Q: What is the target, and where does the binder sit on it?

A: It is a DUF3365 domain-containing protein from a Flavobacteriales bacterium. The site combines a helical stretch, a short strand and neighbouring loops, offering hydrophobic side chains and exposed backbone. All structures and binding outcomes here are computed predictions, with nothing measured.

Q: The target sequence is: MRHWMISFVLVGFASCTATAPLDETAALEKGKRITSATFQALSARLSAAMQAGGPARAVEYCSLNALPLVDSISVAEGVHIKRTSDRLRAVHDSPDADEKRALQVMLDQWAQGNAGTVLSDVRMLGDSVAYYQPILIASPTCLKCHGTAGLDLDSNAFAVITQHYPEDAATGYALGELRGMWSIRWKN

The starting binder is an antibody Fv: VH: QVQLQESGGGLVQPRGSLKLSCAASGFTFSKYAMNWVRQAPGKGLEWVARIVNKKYNYATYYADSVRDRFTISRDDSQSMLYLQMNNLKTEDTGIYYCVRIDNTGNLDYWGQGTTLTVSS VL: DIQLTQSPSSLAVSAGEKVTMNCKSSQNVLSEDFGINFLAWYRQKPGQSPKLLIYWASNRESGVPDRFTGSGSGTDFTLTISSVQAEDLAVYYCKQSFDGTTFGGGTKLEIK

Predicted complex (target, then binder):
Amino acid sequence: MRHWMISFVLVGFASCTATAPLDETAALEKGKRITSATFQALSARLSAAMQAGGPARAVEYCSLNALPLVDSISVAEGVHIKRTSDRLRAVHDSPDADEKRALQVMLDQWAQGNAGTVLSDVRMLGDSVAYYQPILIASPTCLKCHGTAGLDLDSNAFAVITQHYPEDAATGYALGELRGMWSIRWKN
Amino acid sequence: QVQLQESGGGLVQPRGSLKLSCAASGFTFSKYAMNWVRQAPGKGLEWVARIVNKKYNYATYYADSVRDRFTISRDDSQSMLYLQMNNLKTEDTGIYYCVRIDNTGNLDYWGQGTTLTVSS
Amino acid sequence: DIQLTQSPSSLAVSAGEKVTMNCKSSQNVLSEDFGINFLAWYRQKPGQSPKLLIYWASNRESGVPDRFTGSGSGTDFTLTISSVQAEDLAVYYCKQSFDGTTFGGGTKLEIK
Repeated sequence: MRHWMISFVLVGFASCTATAPLDETAALEKGKRITSATFQALSARLSAAMQAGGPARAVEYCSLNALPLVDSISVAEGVHIKRTSDRLRAVHDSPDADEKRALQVMLDQWAQGNAGTVLSDVRMLGDSVAYYQPILIASPTCLKCHGTAGLDLDSNAFAVITQHYPEDAATGYALGELRGMWSIRWKN
Repeated sequence: QVQLQESGGGLVQPRGSLKLSCAASGFTFSKYAMNWVRQAPGKGLEWVARIVNKKYNYATYYADSVRDRFTISRDDSQSMLYLQMNNLKTEDTGIYYCVRIDNTGNLDYWGQGTTLTVSS
Repeated sequence: DIQLTQSPSSLAVSAGEKVTMNCKSSQNVLSEDFGINFLAWYRQKPGQSPKLLIYWASNRESGVPDRFTGSGSGTDFTLTISSVQAEDLAVYYCKQSFDGTTFGGGTKLEIK
């Protein structure tokens, strides 16, 4: 007999351990809210560091404090928050297989000239929700830490980057480049 | 300085063929997506074709008006962009610009153009 | 297929006057996720290639005088020249890059 009939029976058995179906609208709203809150918290601290000592101080602040801040928000929200990229500054933000695939789809759409159609996305990974939101170099200010040495990258920031991020790949960006994505995960 | 120089325009009869070239200098050509944009006499601008870089396997995109008749290509080793135009129509007449696109989605550097005339 | 309609098709003003021209998109070109309008303005002087003036609806390209201001969101966009100068004689095009690439029909500006 064909295994297709067994597949329907297996779906029935899975209902004993099934999580609720993914509510995409609610999941997108949750991911957007958490991303916004995390970005606001990071931006407030980076702005203060920028005012205190320019781009170099901001990079130094991130190297010491960004992960603890993101971790505290992760605990408070019951989620896991990461900012990942194909060109990393911090090694602990390395993408997993699904993050790599999602990021490549975004990069492909960007390259096609369909920049406005690069959207946040949600999916189920096992019993967890994965929320991905693209990150763009949207301001010339971003280039003080992500730009090109000898052009728009701040020389003092570059020195701090070299010291704190010896494996950094997150310089040489231009305005409008897709920098990476937020990756937020939680149990459904 | 970014420079883009088109060549290969001329007078062609309908259903004819012509190949345009664009020599690029002053930037790392292989890292940029490249475009052709045309302008009919006394008319506005029309995007024609795009070719992306090696990272995206040199994928190509075309306006509906030229799909299946035009082929965009590039040679990164020589910093050259090409447009092969087949089965030409009188409405293909115009100035053809070689154009670089930046990451903001903007056509930031334009050549001076080369003129194609398709006339019976 | 995103179509851009520019108005007026032409106008003539005296030097020093304020000029406003409009671009209307058939579809929303605002990315909600980025908060960016993928709409740009180009100037084409007589006998010259087009030149980028404004990107992302309101950002001035490097080297563009501050008399040029882009505004608007979603489907309705405006280019304003606060005090027109003789060298502003040109055709002005809007362009979208939200989904593919399309230009408006242009607005011809003449200086009396």

How are their residues told apart?

A: Binder residues carry HC for the heavy chain or LC for the light chain, and unlabelled residues belong to the target. Numbering runs sequentially along each chain, rather than by an antibody scheme. Each variant is compared with the baseline, the best design so far.

Q: What does LC phenylalanine 34 to isoleucine do in CDR-L1?

A: It gives a predicted loss. The phenylalanine ring lies against a hydrophobic patch of Trp110, Val118, Pro134 and Leu136, while isoleucine reaches only Pro134 and Leu136. LC Phe38 also loses Trp110, although LC Asp99 picks up Thr117. The smaller, branched side chain probably covers the patch less well.

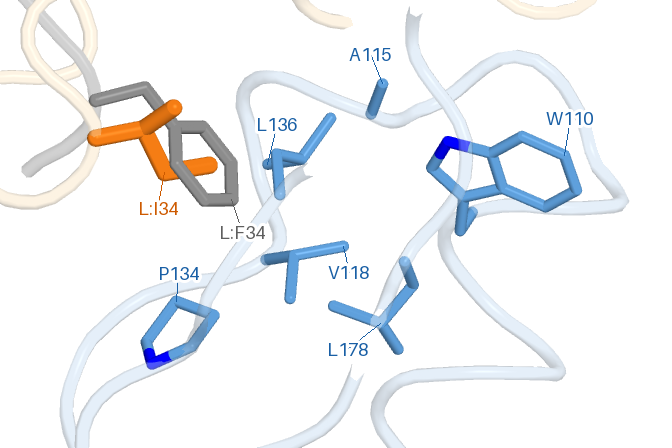
LC phenylalanine 34 to isoleucine, with the old side chain gray, the new one orange, and target residues including Trp110, Val118, Pro134 and Leu136 blue. Dashes in these pictures mark polar contacts in a single prediction; the discussion ignores those that don't recur across predictions.

Q: What about LC phenylalanine 38 to arginine in CDR-L1, with LC serine 97 to threonine in CDR-L3?

A: The pair brings a large predicted loss. In the baseline, LC Phe38 rests on Trp110 and Ala115, and LC Ser97 only grazes Gly113, Ala115 and Gly116. The variant cannot be placed reliably, so its contacts are unknown. Putting a charge against a hydrophobic surface is a plausible cause, but neither mutation is tested alone.

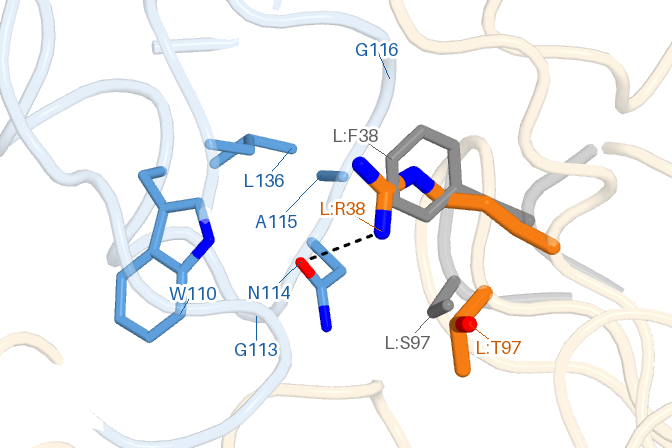
LC phenylalanine 38 to arginine and LC serine 97 to threonine, with Trp110, Gly113, Ala115 and Gly116.

Q: And HC isoleucine 101 to arginine, in CDR-H3?

A: That is a predicted gain, and it becomes the baseline. Isoleucine has no consistent contact with the target, whereas arginine hydrogen bonds to the backbone of Trp110. Its length and donor groups seem to supply a link that outweighs the loss of the hydrogen bond from HC Tyr56 to the Leu107 backbone.

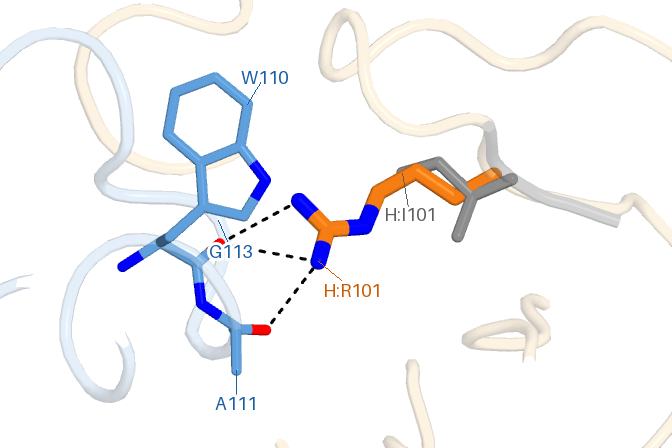
HC isoleucine 101 to arginine, with Trp110, Ala111 and Gly113.

Q: In the same loop, how does HC asparagine 103 to histidine fare?

A: Predicted binding is about unchanged, so the baseline stays. Asparagine lies against Gly176 and Glu177, and histidine against Ala174 and Glu177. This looks like an even trade along one target loop.

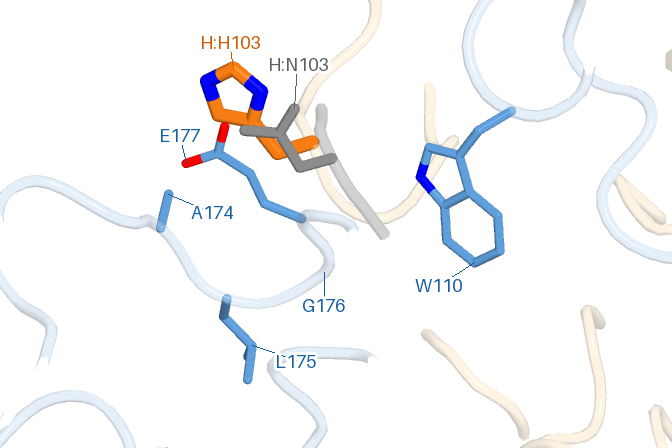
HC asparagine 103 to histidine, beside Ala174, Gly176 and Glu177.

Q: What happens next door, with HC threonine 104 to tyrosine?

A: A large predicted loss follows. Threonine sits against Leu175, and with tyrosine there is no trustworthy model of the complex. The ring may be too big for the space, though no contacts are available to confirm that.

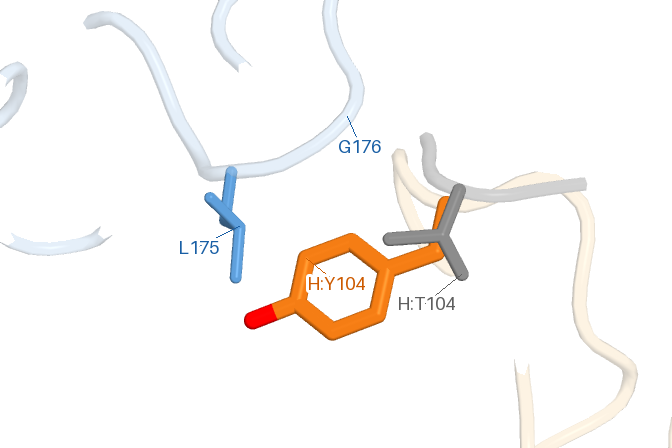
HC threonine 104 to tyrosine, near Leu175 and Gly176.

Q: How about LC tryptophan 56 to aspartate, in CDR-L2?

A: The predicted loss is large. Tryptophan spans Leu136, Ala138, Leu175 and Gly176, bridging the strand and nearby loops, while the aspartate variant has no dependable placement. A small, charged group is presumably a poor substitute for a broad ring on this nonpolar surface.

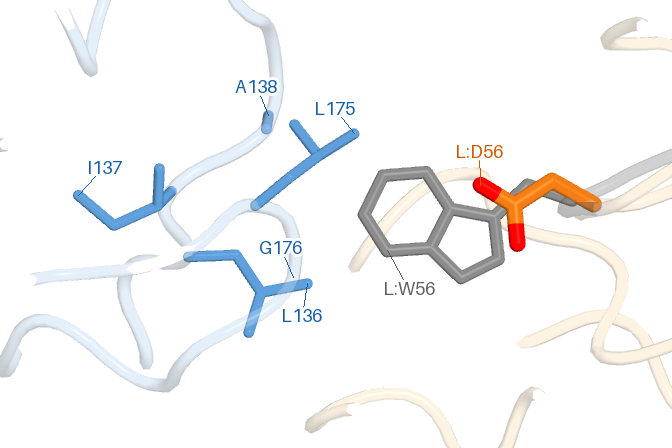
LC tryptophan 56 to aspartate, with Leu136, Ala138, Leu175 and Gly176.

Q: Back in CDR-H3, what of HC threonine 104 to asparagine?

A: It produces a large predicted loss, again leaving the arrangement of the complex uncertain. Asparagine is close to threonine in size, so bulk alone cannot explain both replacements here. The compact, branched shape of threonine, with its methyl group, may suit Leu175 or help hold the binder loop in shape.

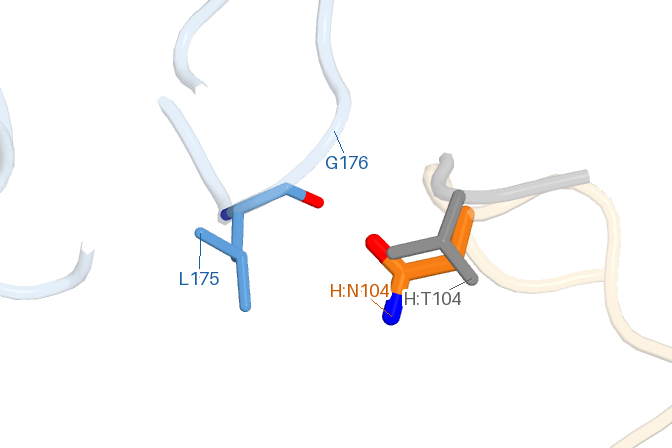
HC threonine 104 to asparagine, near Leu175 and Gly176.

Q: What does LC phenylalanine 34 to tryptophan do?

A: It comes out as a predicted loss. Tryptophan keeps Val118, Pro134 and Leu136 and adds a hydrogen bond to the Pro134 backbone, but gives up Trp110 and Leu178, which phenylalanine touches in this baseline.

Elsewhere, LC Phe38 loses Trp110, LC Trp56 loses Leu136 and HC Tyr56 loses Asp108. HC Asn103 gains Trp110 and Ala174, but HC Lys55 comes near the similarly charged Arg87. With isoleucine also worse, the patch appears to prefer the particular size and shape of phenylalanine.

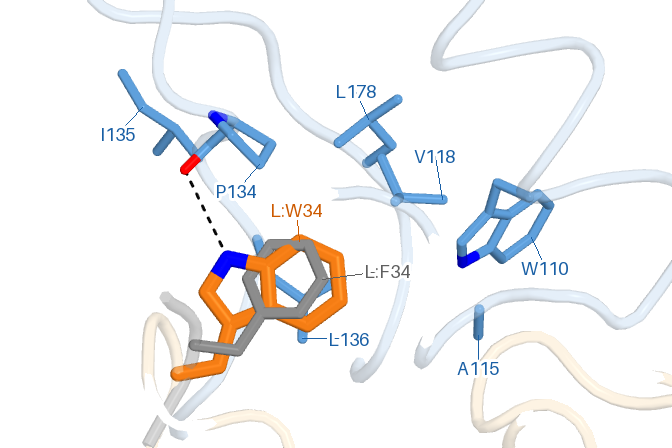
LC phenylalanine 34 to tryptophan, among Trp110, Val118, Pro134, Leu136 and Leu178.

Q: And LC aspartate 99 to alanine, in CDR-L3?

A: The prediction hardly moves, and the mutation is not kept. Aspartate rests against Thr117, while alanine only brushes Gly113, Asn114 and Thr117, and LC Trp56 loses Leu136. The acidic side chain seems to contribute little overall.

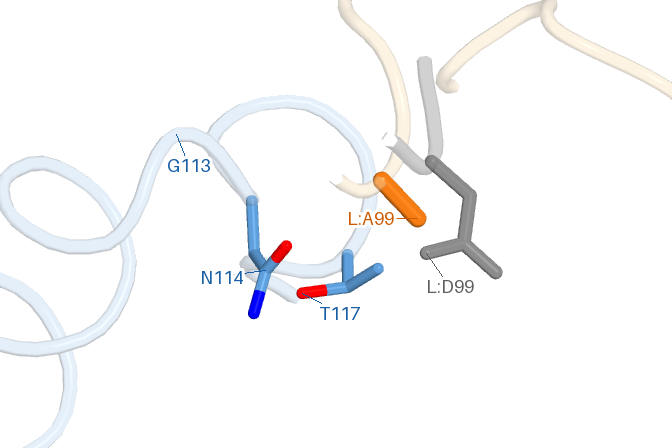
LC aspartate 99 to alanine, with Gly113, Asn114 and Thr117.

Q: What comes of HC tyrosine 56 to glycine, in CDR-H2?

A: There is no clear predicted gain or loss, so tyrosine stays. Its ring covers Leu107, Asp108 and Ala111 on the helix, whereas glycine scarcely reaches Ala111. HC Val52 gains contact with Gln112, but the contacts do not fully explain why removing the ring costs so little.

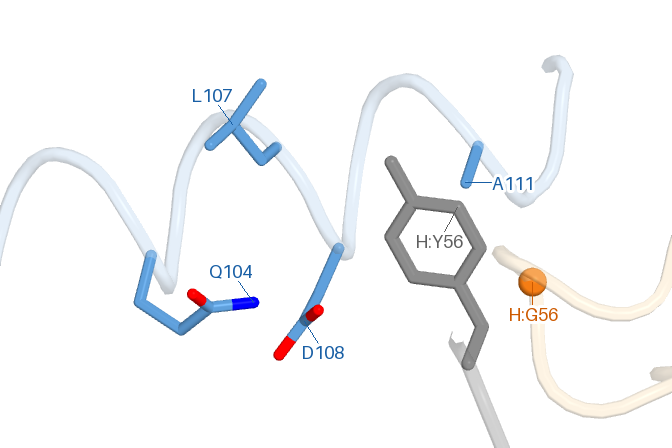
HC tyrosine 56 to glycine, beside Leu107, Asp108 and Ala111.

Q: How does LC serine 97 to leucine compare?

A: It is level with the baseline in predicted binding and is not carried forward. Serine's glancing contacts with Gly113, Ala115 and Gly116 give way to a hydrogen bond between the leucine backbone and that of Ala115. The bond does not use the new side chain and brings no evident net benefit.

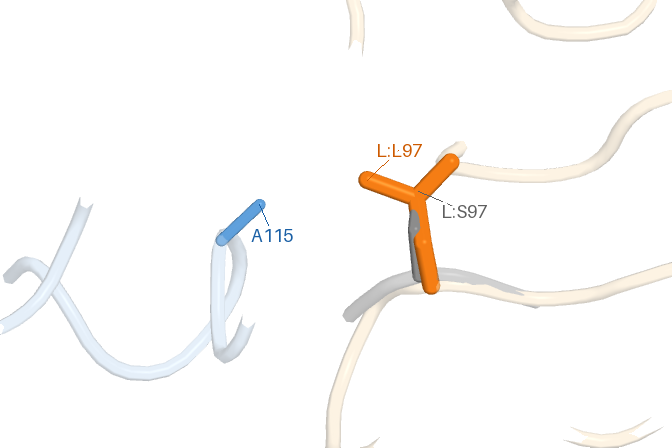
LC serine 97 to leucine, next to Ala115.

Q: What about its CDR-L3 neighbour, LC phenylalanine 98 to leucine?

A: Here the result is a predicted loss. Phenylalanine lies against Gly116 and Thr117, and its backbone hydrogen bonds to theirs. Leucine keeps these links only with Gly116, and a new contact between LC Asp33 and Leu119 does not compensate. The flat ring may help seat the two backbones together.

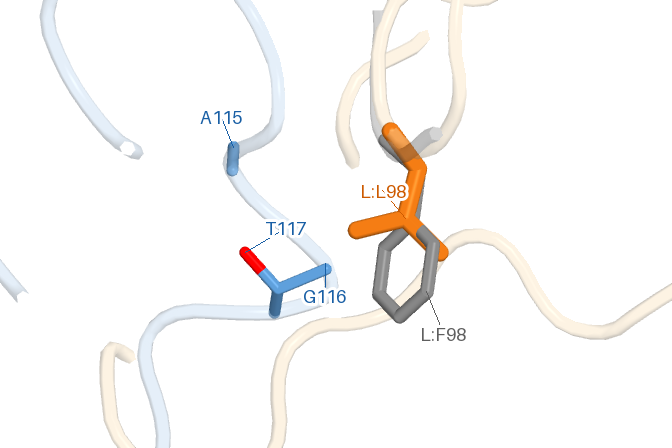
LC phenylalanine 98 to leucine, with Ala115, Gly116 and Thr117.

Q: What happens with LC phenylalanine 34 to aspartate plus LC tyrosine 55 to methionine, a framework mutation?

A: Together they cause a large predicted loss. LC Phe34 normally covers the hydrophobic patch around Trp110 and Pro134, and LC Tyr55 touches Leu175. No reliable complex emerges for the variant. Charge on that patch is a likely problem, given the other results at LC position 34, but the methionine's share cannot be separated.

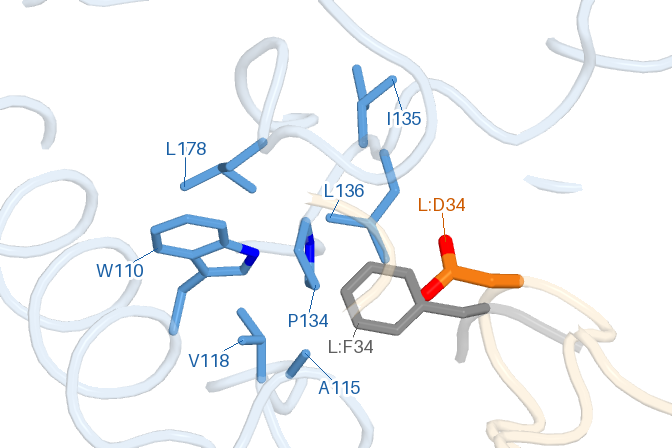
LC phenylalanine 34 to aspartate, among Trp110, Val118, Pro134, Leu136 and Leu178.

Q: And HC valine 52 to leucine, in CDR-H2?

A: This yields a predicted gain and joins HC Arg101 in the baseline. Both valine and leucine sit against Ala111, so the contacts alone do not explain it. The longer leucine may fit more snugly over alanine's small methyl group.

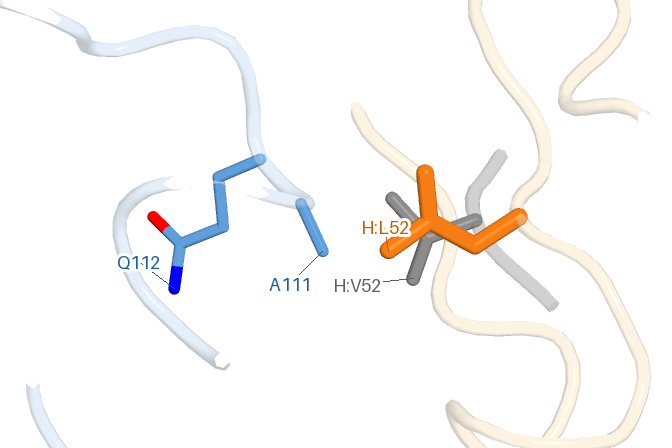
HC valine 52 to leucine, beside Ala111 and Gln112.

Q: What does HC asparagine 103 to histidine do alongside LC aspartate 99 to asparagine?

A: The combination is a predicted gain, and both mutations enter the baseline. Histidine again trades Gly176 for Ala174 while keeping Glu177. LC Asp99 only skims Asn114 in the preceding baseline, and asparagine skims Gly113 as well. LC Gly100 gains a backbone hydrogen bond with Gly113, while LC Phe34 loses Val118 and Leu178.

Removing the charge might let CDR-L3 settle closer. However, histidine was neutral on an earlier baseline and asparagine is never tested alone, so the credit belongs to the pair.

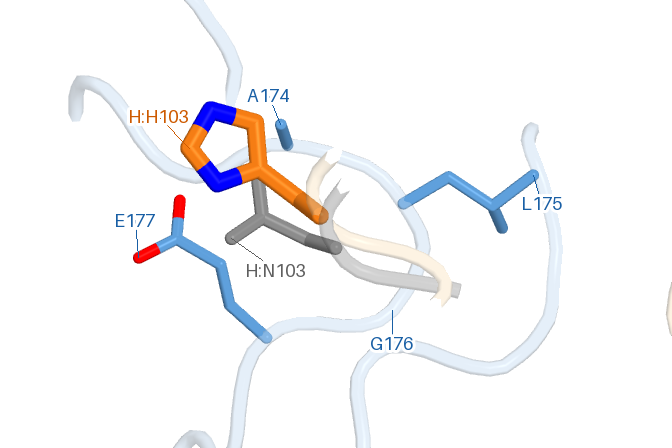
HC asparagine 103 to histidine, with Ala174, Leu175, Gly176 and Glu177.

Q: How does LC aspartate 33 to asparagine fare in CDR-L1?

A: It leads to a predicted loss. Aspartate hydrogen bonds to both the side chain and backbone of Ser120. Asparagine loses the backbone bond, although LC Phe34 regains Val118 and Leu178. A carboxylate accepts hydrogen bonds through both oxygens, which probably suits this spot better than an amide does.

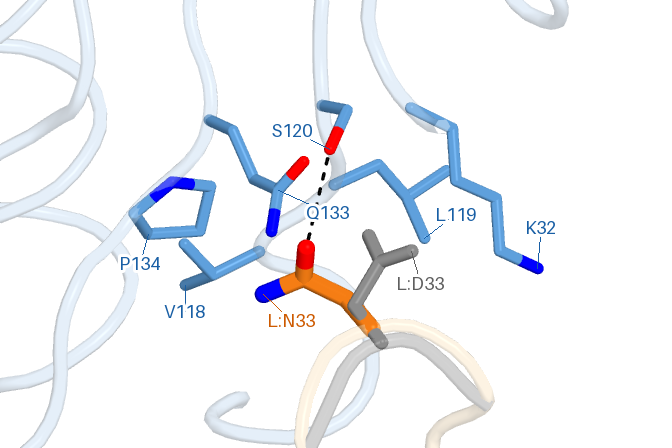
LC aspartate 33 to asparagine, near Val118, Leu119 and Ser120.

Q: And HC arginine 50 to alanine, in CDR-H2?

A: The variant shows a predicted loss. Arginine hydrogen bonds to the backbone of Gln112, whereas alanine makes no lasting contact. It lacks both the reach and the side-chain donors, which likely accounts for the difference.

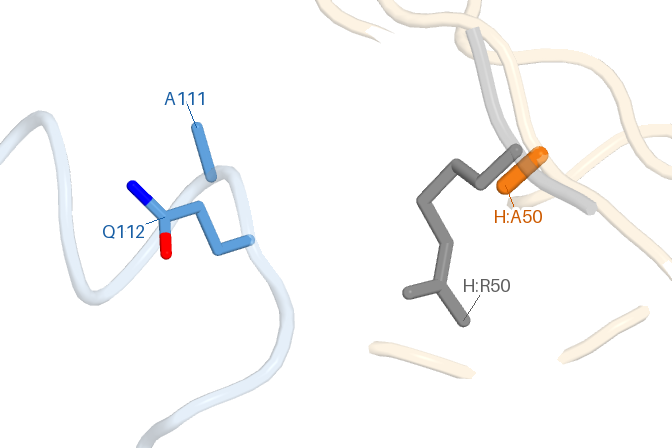
HC arginine 50 to alanine, with Ala111 and Gln112.

Q: Which design is best overall?

A: It combines HC valine 52 to leucine, HC isoleucine 101 to arginine, HC asparagine 103 to histidine and LC aspartate 99 to asparagine, for a large predicted gain over the start. Its interface is modelled with confidence, and HC Arg101 now hydrogen bonds to the backbone of Ala111 rather than Trp110.

Its sequence is: VH: QVQLQESGGGLVQPRGSLKLSCAASGFTFSKYAMNWVRQAPGKGLEWVARILNKKYNYATYYADSVRDRFTISRDDSQSMLYLQMNNLKTEDTGIYYCVRRDHTGNLDYWGQGTTLTVSS VL: DIQLTQSPSSLAVSAGEKVTMNCKSSQNVLSEDFGINFLAWYRQKPGQSPKLLIYWASNRESGVPDRFTGSGSGTDFTLTISSVQAEDLAVYYCKQSFNGTTFGGGTKLEIK

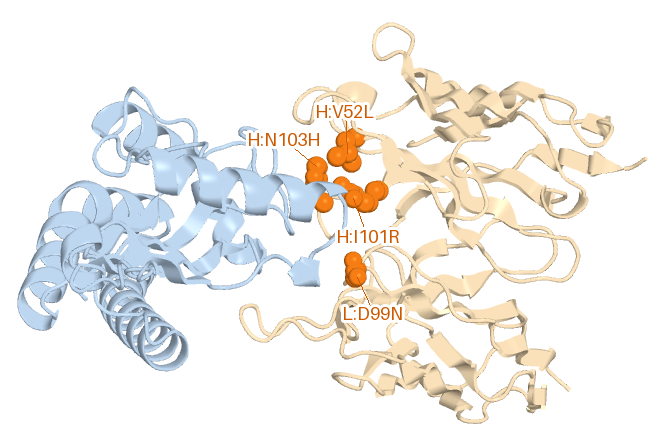
The whole final complex, with the target pale blue, the binder pale orange and the side chains that differ from the start as orange spheres.

Q: What does this target want from a binder?

A: The predictions favor aromatic rings over its hydrophobic surface: LC Phe34 on Trp110, Pro134 and Leu136, LC Trp56 on Ala138 and Leu175, and LC Phe98 along Gly116. LC Phe38 and LC Tyr55 may help too, though they are changed only in paired variants. Beside Leu175, the compact HC Thr104 is strongly preferred to tyrosine or asparagine.

They also favor polar side chains that reach the target's backbone, with HC Arg50 and HC Arg101 as long donors to the helix and LC Asp33 as an acceptor at Ser120. HC Leu52 is preferred to valine over Ala111, and HC His103 with LC Asn99 is favored as a pair. HC position 56 and LC positions 97 and 99 appear more tolerant.

The changes to avoid, by these predictions, are putting charges in place of the light chain's contacting rings, making LC Phe34 smaller or larger, and removing the side-chain hydrogen bonds to the backbone at Gln112 and Ser120.